A binder to this site on a thioredoxin family protein from Bacteroidota has to cover a hydrophobic stretch of helix while accommodating the acidic and basic side chains around it. Nothing here is measured: all structures and effects on binding are computed.

Target sequence: MNWLELNSESELSEIEKISFAHPVVVFKHSTRCPVSVFAKKTFEREWKMPQDEFPVYLLDLLSFRSVSNAVAEKFNVIHQSPQLIVLQNGKVIYAESHEAISANDAAKAASATVS

Starting antibody Fv: VH: QVQLQESGPGLVKPSETLSLTCTVSGGSISSTIKLWGWIRQPPGKGLEWIGSILSRGSTLYNPSLKSRVTISVDTSKNQFSLKMNSMTAADTAVYYCAREHYVYDTDDTEENYSYFKYWGQGTLVTVSS VL: QSALTQPPSVSGAPGQRVAISCTGSSANVGDGSYVHWYQQLPRTAPKLLIYGNSERPSGVPDRFSGSQSGTSASLVITGLQPEDEADYFCQSFDSILEMDVFGTGTKVTVL

The two are predicted to dock like this:
Amino acid sequence: MNWLELNSESELSEIEKISFAHPVVVFKHSTRCPVSVFAKKTFEREWKMPQDEFPVYLLDLLSFRSVSNAVAEKFNVIHQSPQLIVLQNGKVIYAESHEAISANDAAKAASATVS
Amino acid sequence: QVQLQESGPGLVKPSETLSLTCTVSGGSISSTIKLWGWIRQPPGKGLEWIGSILSRGSTLYNPSLKSRVTISVDTSKNQFSLKMNSMTAADTAVYYCAREHYVYDTDDTEENYSYFKYWGQGTLVTVSS
Amino acid sequence: QSALTQPPSVSGAPGQRVAISCTGSSANVGDGSYVHWYQQLPRTAPKLLIYGNSERPSGVPDRFSGSQSGTSASLVITGLQPEDEADYFCQSFDSILEMDVFGTGTKVTVL
Repeated sequence: MNWLELNSESELSEIEKISFAHPVVVFKHSTRCPVSVFAKKTFEREWKMPQDEFPVYLLDLLSFRSVSNAVAEKFNVIHQSPQLIVLQNGKVIYAESHEAISANDAAKAASATVS
Repeated sequence: QVQLQESGPGLVKPSETLSLTCTVSGGSISSTIKLWGWIRQPPGKGLEWIGSILSRGSTLYNPSLKSRVTISVDTSKNQFSLKMNSMTAADTAVYYCAREHYVYDTDDTEENYSYFKYWGQGTLVTVSS
Repeated sequence: QSALTQPPSVSGAPGQRVAISCTGSSANVGDGSYVHWYQQLPRTAPKLLIYGNSERPSGVPDRFSGSQSGTSASLVITGLQPEDEADYFCQSFDSILEMDVFGTGTKVTVL
């Protein structure tokens, strides 16, 4: 798994733009929480989508709290941690948190035709 | 109230595999996604985390034990289990099962952690010829 | 072994105050890493005493308190009672090792 790092609020406009060409994954992660470590390891094991067609971003929310808040505001998604978000056409098409995060469900959402 | 009880052999020969089961009562492993852990304590010594498992089967292990540890869940029996290969005298300990409770980050609070809220009574495992 | 260090023992007379330190590192105490405390009475399983640095679960007397500063945490027992004689362990999650870690343990003796 080759995570792209999401470290700056200025990256969010580019991520939105990319989402019009490819579904984009954003994983909000807390390095200090076992539940978040479990969720990240499970996602890494189960995610089978090509990364050149599905960019995957890791947001270290403890180091980049303002970026995490900006994601929630820009894409109109209630913050949770850990949280997996899939963006397509500038809109959230999948959002789940904690133990409900499912790589399979996220991949299904990303593979469906969305307007 | 959730209760946990360890069961398994109290004596294991060197090089053999330990197999322990934790039976959960007063709650369902399958009805709520939770972390379920194994912790051990050598006689007169401290506590060592062995590993934890989510109800969905995902695991996290102590890196020093990972090569010989397997934790699994049997939702039909409301149980989770520990297998530890290649036992030695250094593995003699009381083995506890436990359930972790989570505090989740909500409304940007940064409070995101877990702790062992419910513990089994423990079972002594002796590794001896 | 453990990445969290505690004094091996502390003692006090009934009614006195004792404090137990739990010393870790930037990987496991503070800055988003929370410390939890367990009481282990003789020949019993550990019991949750404090979680989230300072939160007391229902049924735990308010004479037990926890705090965290820098890379250390502290458990304080005021009004020490004979039934407080036990082993006490801190615990946290180490973000580098990606594992739960327990402190070395402290025996509290009531004189």

Binder residues carry H: or L: for the heavy or light chain and are numbered sequentially along each. Residues without a prefix belong to the target. Each mutant is built on the baseline, the best design up to that point.

## H:I53Y

The complex with H:I53Y is likely no different in strength from the starting one, which remains the baseline. Isoleucine and tyrosine both only graze F38 from this CDR-H2 position, so the ring appears to add little.

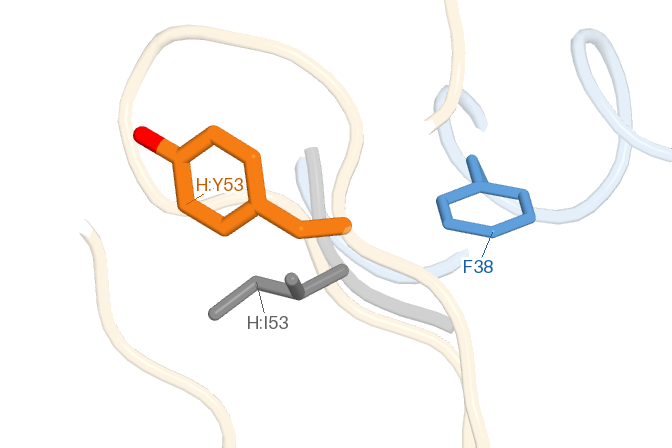
H:I53Y beside F38, with the old side chain gray, the new one orange and target residues blue. Each close-up shows one of several predicted models, with close polar atoms joined by dashes; the description keeps to bonds found in a majority of the models.

## H:L35V + H:Y104V

H:L35V + H:Y104V likely makes the binder neither tighter nor looser, and the baseline stands. The valines still reach F38 from CDR-H1 and H98 from CDR-H3, respectively, suggesting that smaller hydrophobic groups suffice for these contacts.

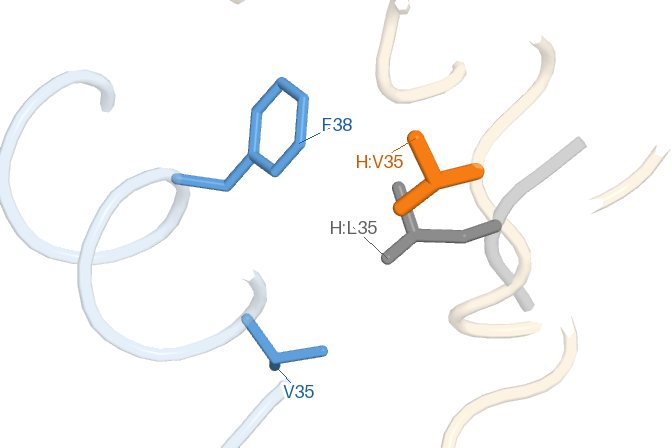
H:L35V with V35 and F38.

## H:S58T

The H:S58T mutant is predicted to bind better and becomes the baseline. In CDR-H2, serine offers a hydrogen bond to T42. Threonine keeps it, adds one to R45 and rests against F38, K41 and T42. A hydroxyl paired with a methyl plausibly suits this border between polar and nonpolar surface. Nearby, H:R56 forms a salt bridge with E46.

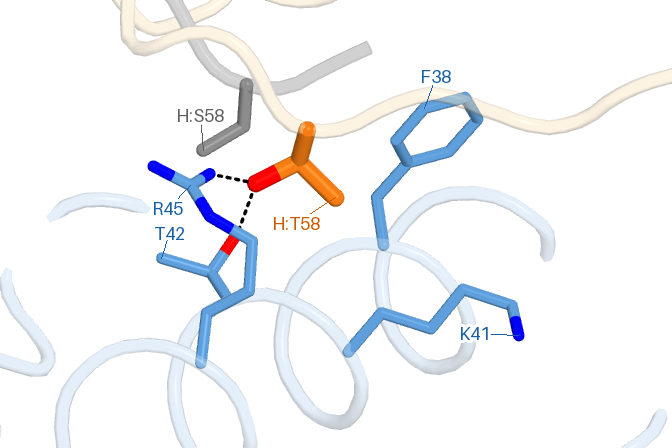
H:S58T with F38, K41, T42 and R45.

## H:R56A + H:L60W + H:Y104T + L:A27W

With H:R56A + H:L60W + H:Y104T + L:A27W, predicted binding worsens, so none is kept. Alanine gives up the links to R45 and E46. H:W60 touches F38 but loses leucine's contacts with V37 and K41, H:T104 loses E99, and L:W27 only skims R32. The binder also shifts on the target, making the cause hard to assign.

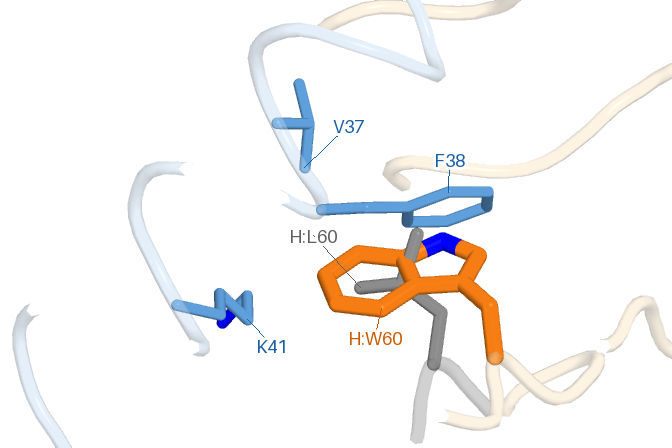
H:L60W with V37, F38 and K41.

## H:L54F + H:D105E

H:L54F + H:D105E gives a computed gain in affinity, and both enter the baseline. Phenylalanine keeps leucine's contact with F38 and extends to E99. In CDR-H3, aspartate was only brushing Q80 and H98, whereas the longer glutamate forms a salt bridge with R65, a hydrogen bond with H79 and a backbone hydrogen bond with S81. H:E110 meanwhile loses its own R65 bridge. Added reach could explain the gain at either position.

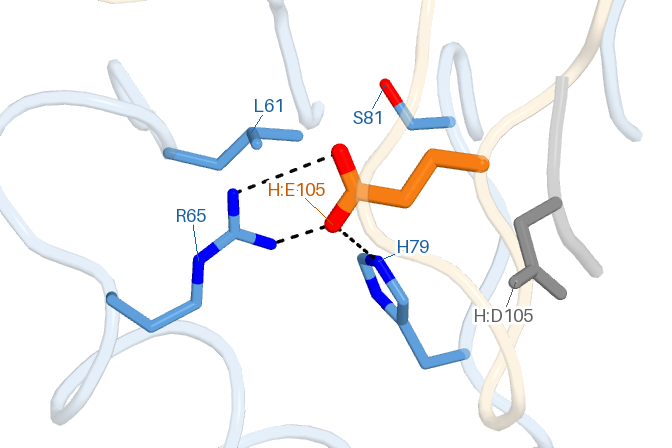
H:D105E with L61, R65, H79 and S81, the old binder overlaid on the new pose.

## H:T32L + H:I33R + H:L35I + L:A27G

Incorporating H:T32L + H:I33R + H:L35I + L:A27G is expected to leave affinity about the same, and the baseline is unchanged. H:L32 newly touches E99, H:R33 meets it without forming a salt bridge, and H:I35 stays against F38. L:G27 loses a faint contact with R32, while L:S26 and L:G30 lose backbone hydrogen bonds to it. Gains and losses may cancel.

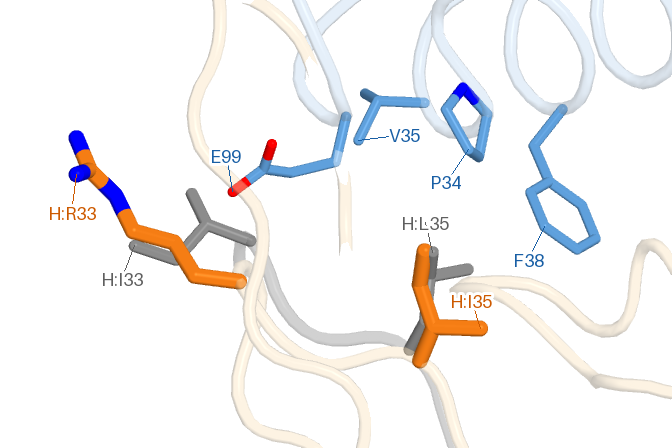
H:L35I and H:I33R with P34, V35, F38 and E99.

## H:L35I + H:Y104G + H:D107E + L:G32Y

The complex with H:L35I + H:Y104G + H:D107E + L:G32Y is likely tighter, and all are carried forward. H:I35 now covers P34 and V35 as well as F38, and L:Y32 reaches L62 where glycine only grazed R32. Neither H:G104 nor H:E107 has a steady contact, but H:Y102 takes over H98 from the removed tyrosine, and H:E110 regains its R65 bridge. Broader hydrophobic coverage may help, although H:L35I brought no gain in its previous combination.

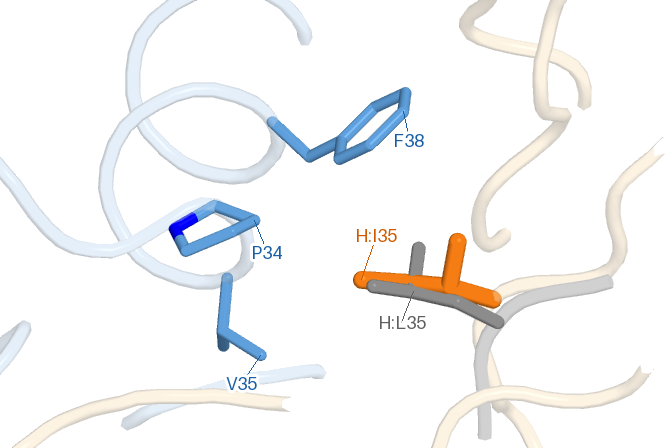
H:L35I with P34, V35 and F38.

## H:K34R + L:I96T

H:K34R + L:I96T likely makes binding neither tighter nor looser and is not adopted. Neither position touches the target steadily before or after, which probably explains the tolerance.

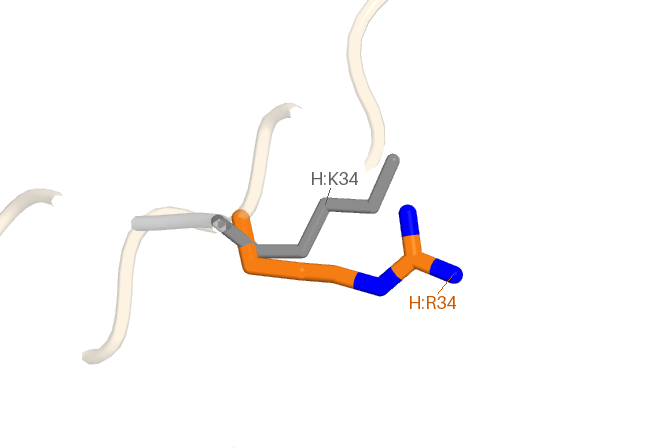
H:K34R, with no target residue close enough to draw.

## H:G57L + L:G30A

The H:G57L + L:G30A mutant is predicted to bind less well and is dropped. H:L57 gains a backbone hydrogen bond to R45, but H:R56 loses its own. L:A30 lacks glycine's backbone bond to R32, and H:I35 slips off P34 and V35. Either glycine may permit a loop shape that a side chain disfavors.

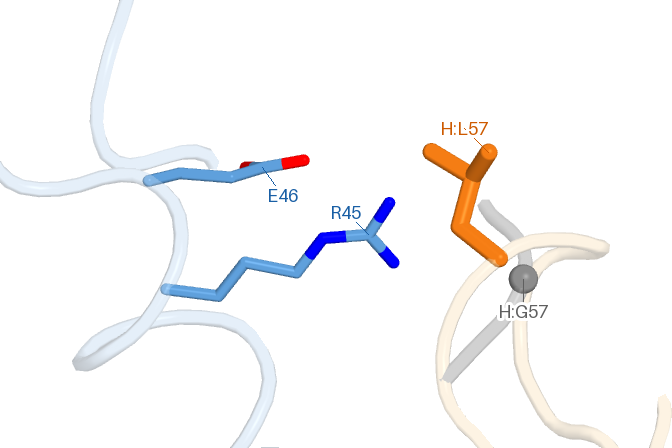
H:G57L with R45 and E46.

## H:F54R + H:L60V

With H:F54R + H:L60V, predicted binding worsens sharply, and the baseline stays. Arginine retains F38 and E99 but loses A39, and forms no salt bridge in return. The shorter valine no longer reaches V37. Both substitutions thin the hydrophobic cover around F38, a plausible source of the loss.

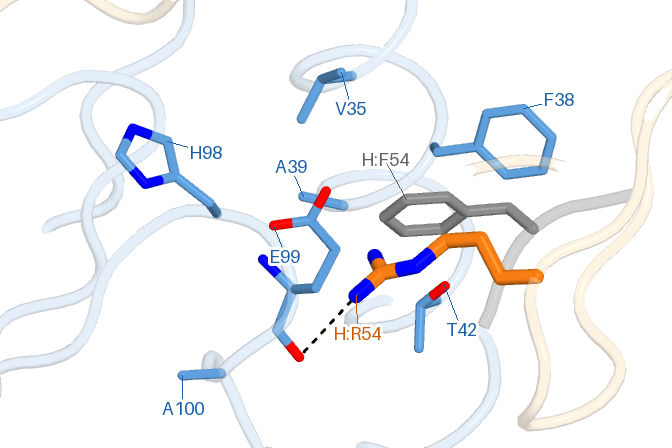
H:F54R with V35, F38, A39, T42, H98 and E99.

## L:D31R + L:F93D

L:D31R + L:F93D gives a large computed loss in affinity and is rejected. In CDR-L1, aspartate's backbone hydrogen bond to R32 disappears, and the incoming arginine brings a like charge to that neighborhood. In CDR-L3, L:D93 keeps P34 but loses V37. A carboxylate is probably a poor substitute for a ring on this nonpolar surface.

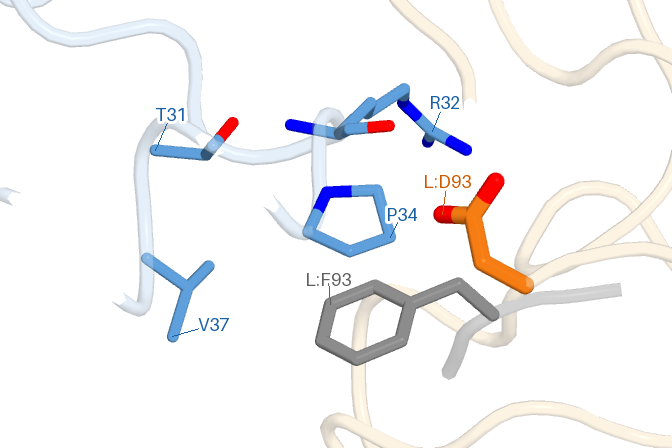
L:F93D with T31, R32, P34 and V37.

## L:F93M + L:S95D

Incorporating L:F93M + L:S95D is expected to reduce affinity, so neither is retained. Methionine preserves the P34 and V37 contacts and adds R32. L:D95 turns serine's simple contact with R32 into a salt bridge and hydrogen bonds to T31. Although L:G30 loses its backbone bond to R32, the contacts do not readily explain this result.

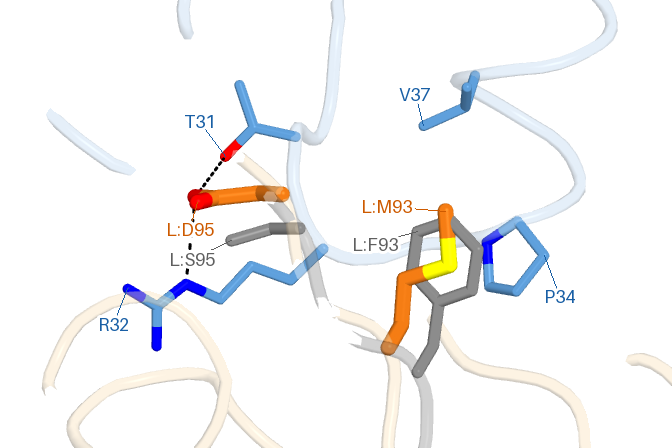
L:F93M and L:S95D with T31, R32, P34 and V37.

## H:I33V

The complex with H:I33V is likely about as tight as the baseline, which stays in place. Valine keeps isoleucine's contact with E99 and also touches V35 and H98. Touching more residues need not mean a better fit.

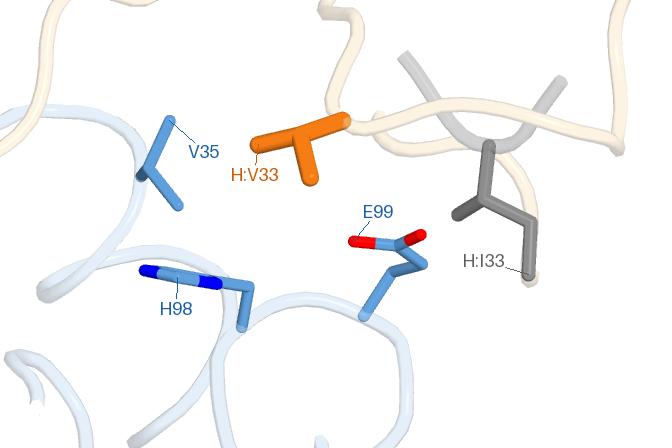
H:I33V with V35, H98 and E99, the old binder overlaid on the new pose.

## H:I35T + H:Y102D

H:I35T + H:Y102D likely makes the binder much looser and is discarded. Threonine holds F38 but releases P34 and V35, while aspartate keeps V35 but loses H98. H:N112 also loses its hydrogen bond to S81. Both substitutions put polar groups where the binder covered nonpolar surface, so the cost of shedding water may contribute.

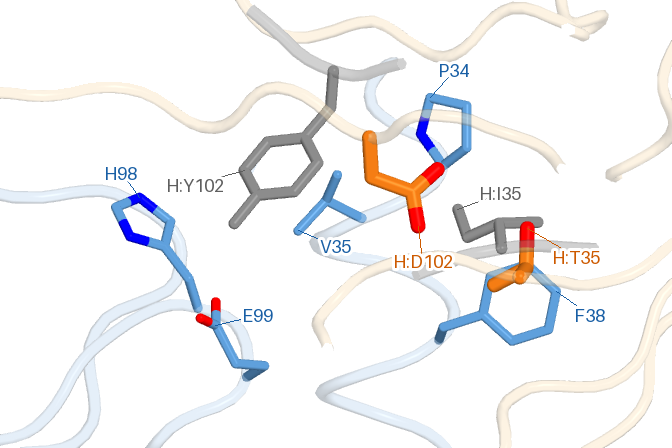
H:Y102D and H:I35T with P34, V35, F38, H98 and E99.

## H:Y102R + L:Y32H + L:S33A + L:S95D

The H:Y102R + L:Y32H + L:S33A + L:S95D mutant is predicted to bind far less well and is set aside. H:R102 keeps V35 and H98 and adds a salt bridge with E99. L:H32 still touches L62, and L:D95 pairs with R32, but L:A33 cannot make serine's hydrogen bond to R32. The new ion pairs may not repay the loss of that hydroxyl and the tyrosine rings.

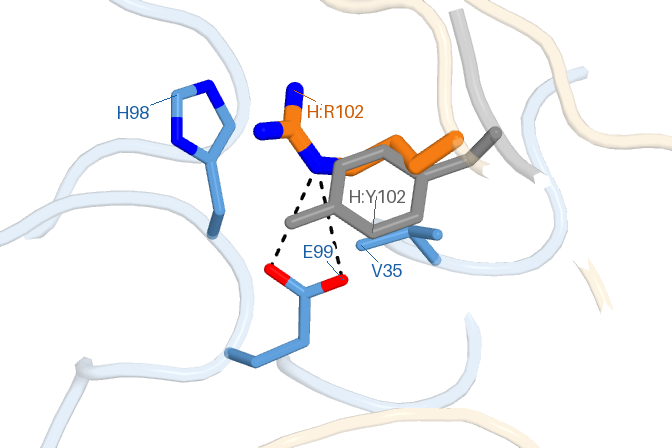
H:Y102R with V35, H98 and E99.

## L:F93S

With L:F93S, predicted binding worsens, and phenylalanine is kept. Serine touches P34 but falls short of V37, which L:E98 also stops contacting. As a lone substitution, this is the clearest evidence that the ring contributes, probably by covering nonpolar surface.

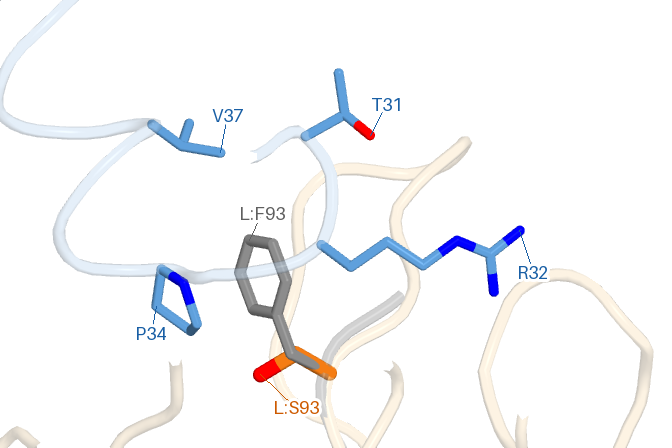
L:F93S with T31, R32, P34 and V37.

## H:N112T + L:F93Q

H:N112T + L:F93Q gives a large computed loss in affinity and is not kept. Threonine stays against C33 but lacks asparagine's hydrogen bond to S81. Glutamine, like serine and aspartate at L:93, keeps P34 and loses V37. The drop exceeds that of L:F93S, which could reflect the missing S81 bond or a worse fit for glutamine.

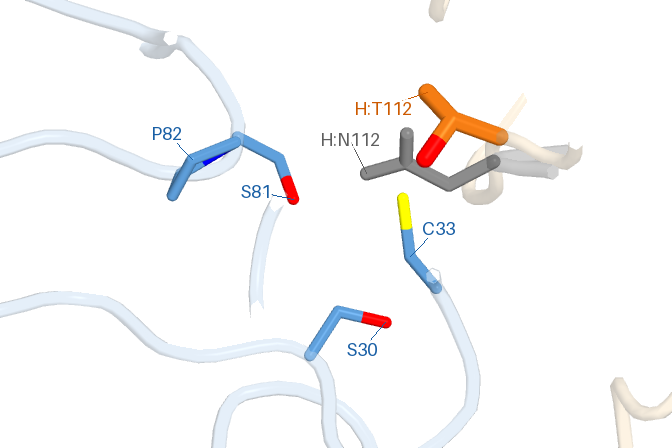
H:N112T with S30, C33, S81 and P82.

## What the target favors

The best design carries H:L35I + H:L54F + H:S58T + H:Y104G + H:D105E + H:D107E + L:G32Y. It is predicted to bind far better than the start, with a confidently modelled interface.

Final sequence: VH: QVQLQESGPGLVKPSETLSLTCTVSGGSISSTIKIWGWIRQPPGKGLEWIGSIFSRGTTLYNPSLKSRVTISVDTSKNQFSLKMNSMTAADTAVYYCAREHYVGETEDTEENYSYFKYWGQGTLVTVSS VL: QSALTQPPSVSGAPGQRVAISCTGSSANVGDYSYVHWYQQLPRTAPKLLIYGNSERPSGVPDRFSGSQSGTSASLVITGLQPEDEADYFCQSFDSILEMDVFGTGTKVTVL

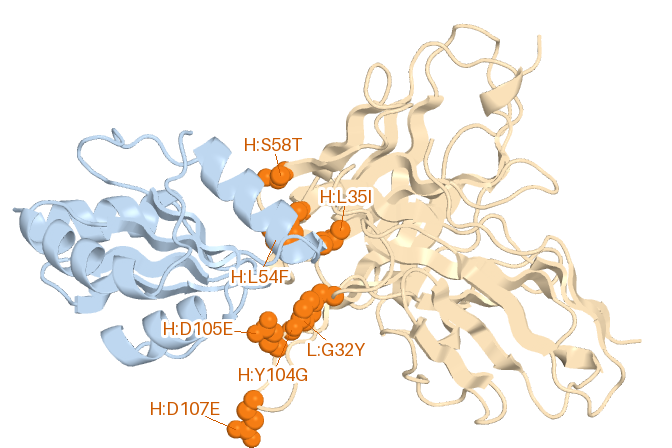
The final complex, with the target pale blue, the binder pale orange and side chains that differ from the start as orange spheres.

The predictions favor hydrophobic cover over P34, V35, V37 and F38: aliphatic side chains at H:35 and H:60, and aromatic rings at H:54, H:102 and L:93. L:Y32 extends that cover to L62. Threonine suits H:58, where nonpolar contact and hydrogen bonding are both available. Only H:T58 and L:F93 are supported by single substitutions; the other preferences are inferred from combinations.

Around this core, the predictions favor keeping the polar partners: H:R56 for E46, H:E105 and H:E110 for R65, H:N112 for S81, and the CDR-L1 backbone and L:S33 for R32. H:33, H:34, H:53 and L:96 tolerate the changes tried, and H:104 can do without a side chain.

The predictions disfavor charged or polar replacements in the hydrophobic core, losing contact with V37, and replacing the glycines at H:57 and L:30 together. Extra salt bridges to R32 or E99 do not rescue mutants that also give up an aromatic ring.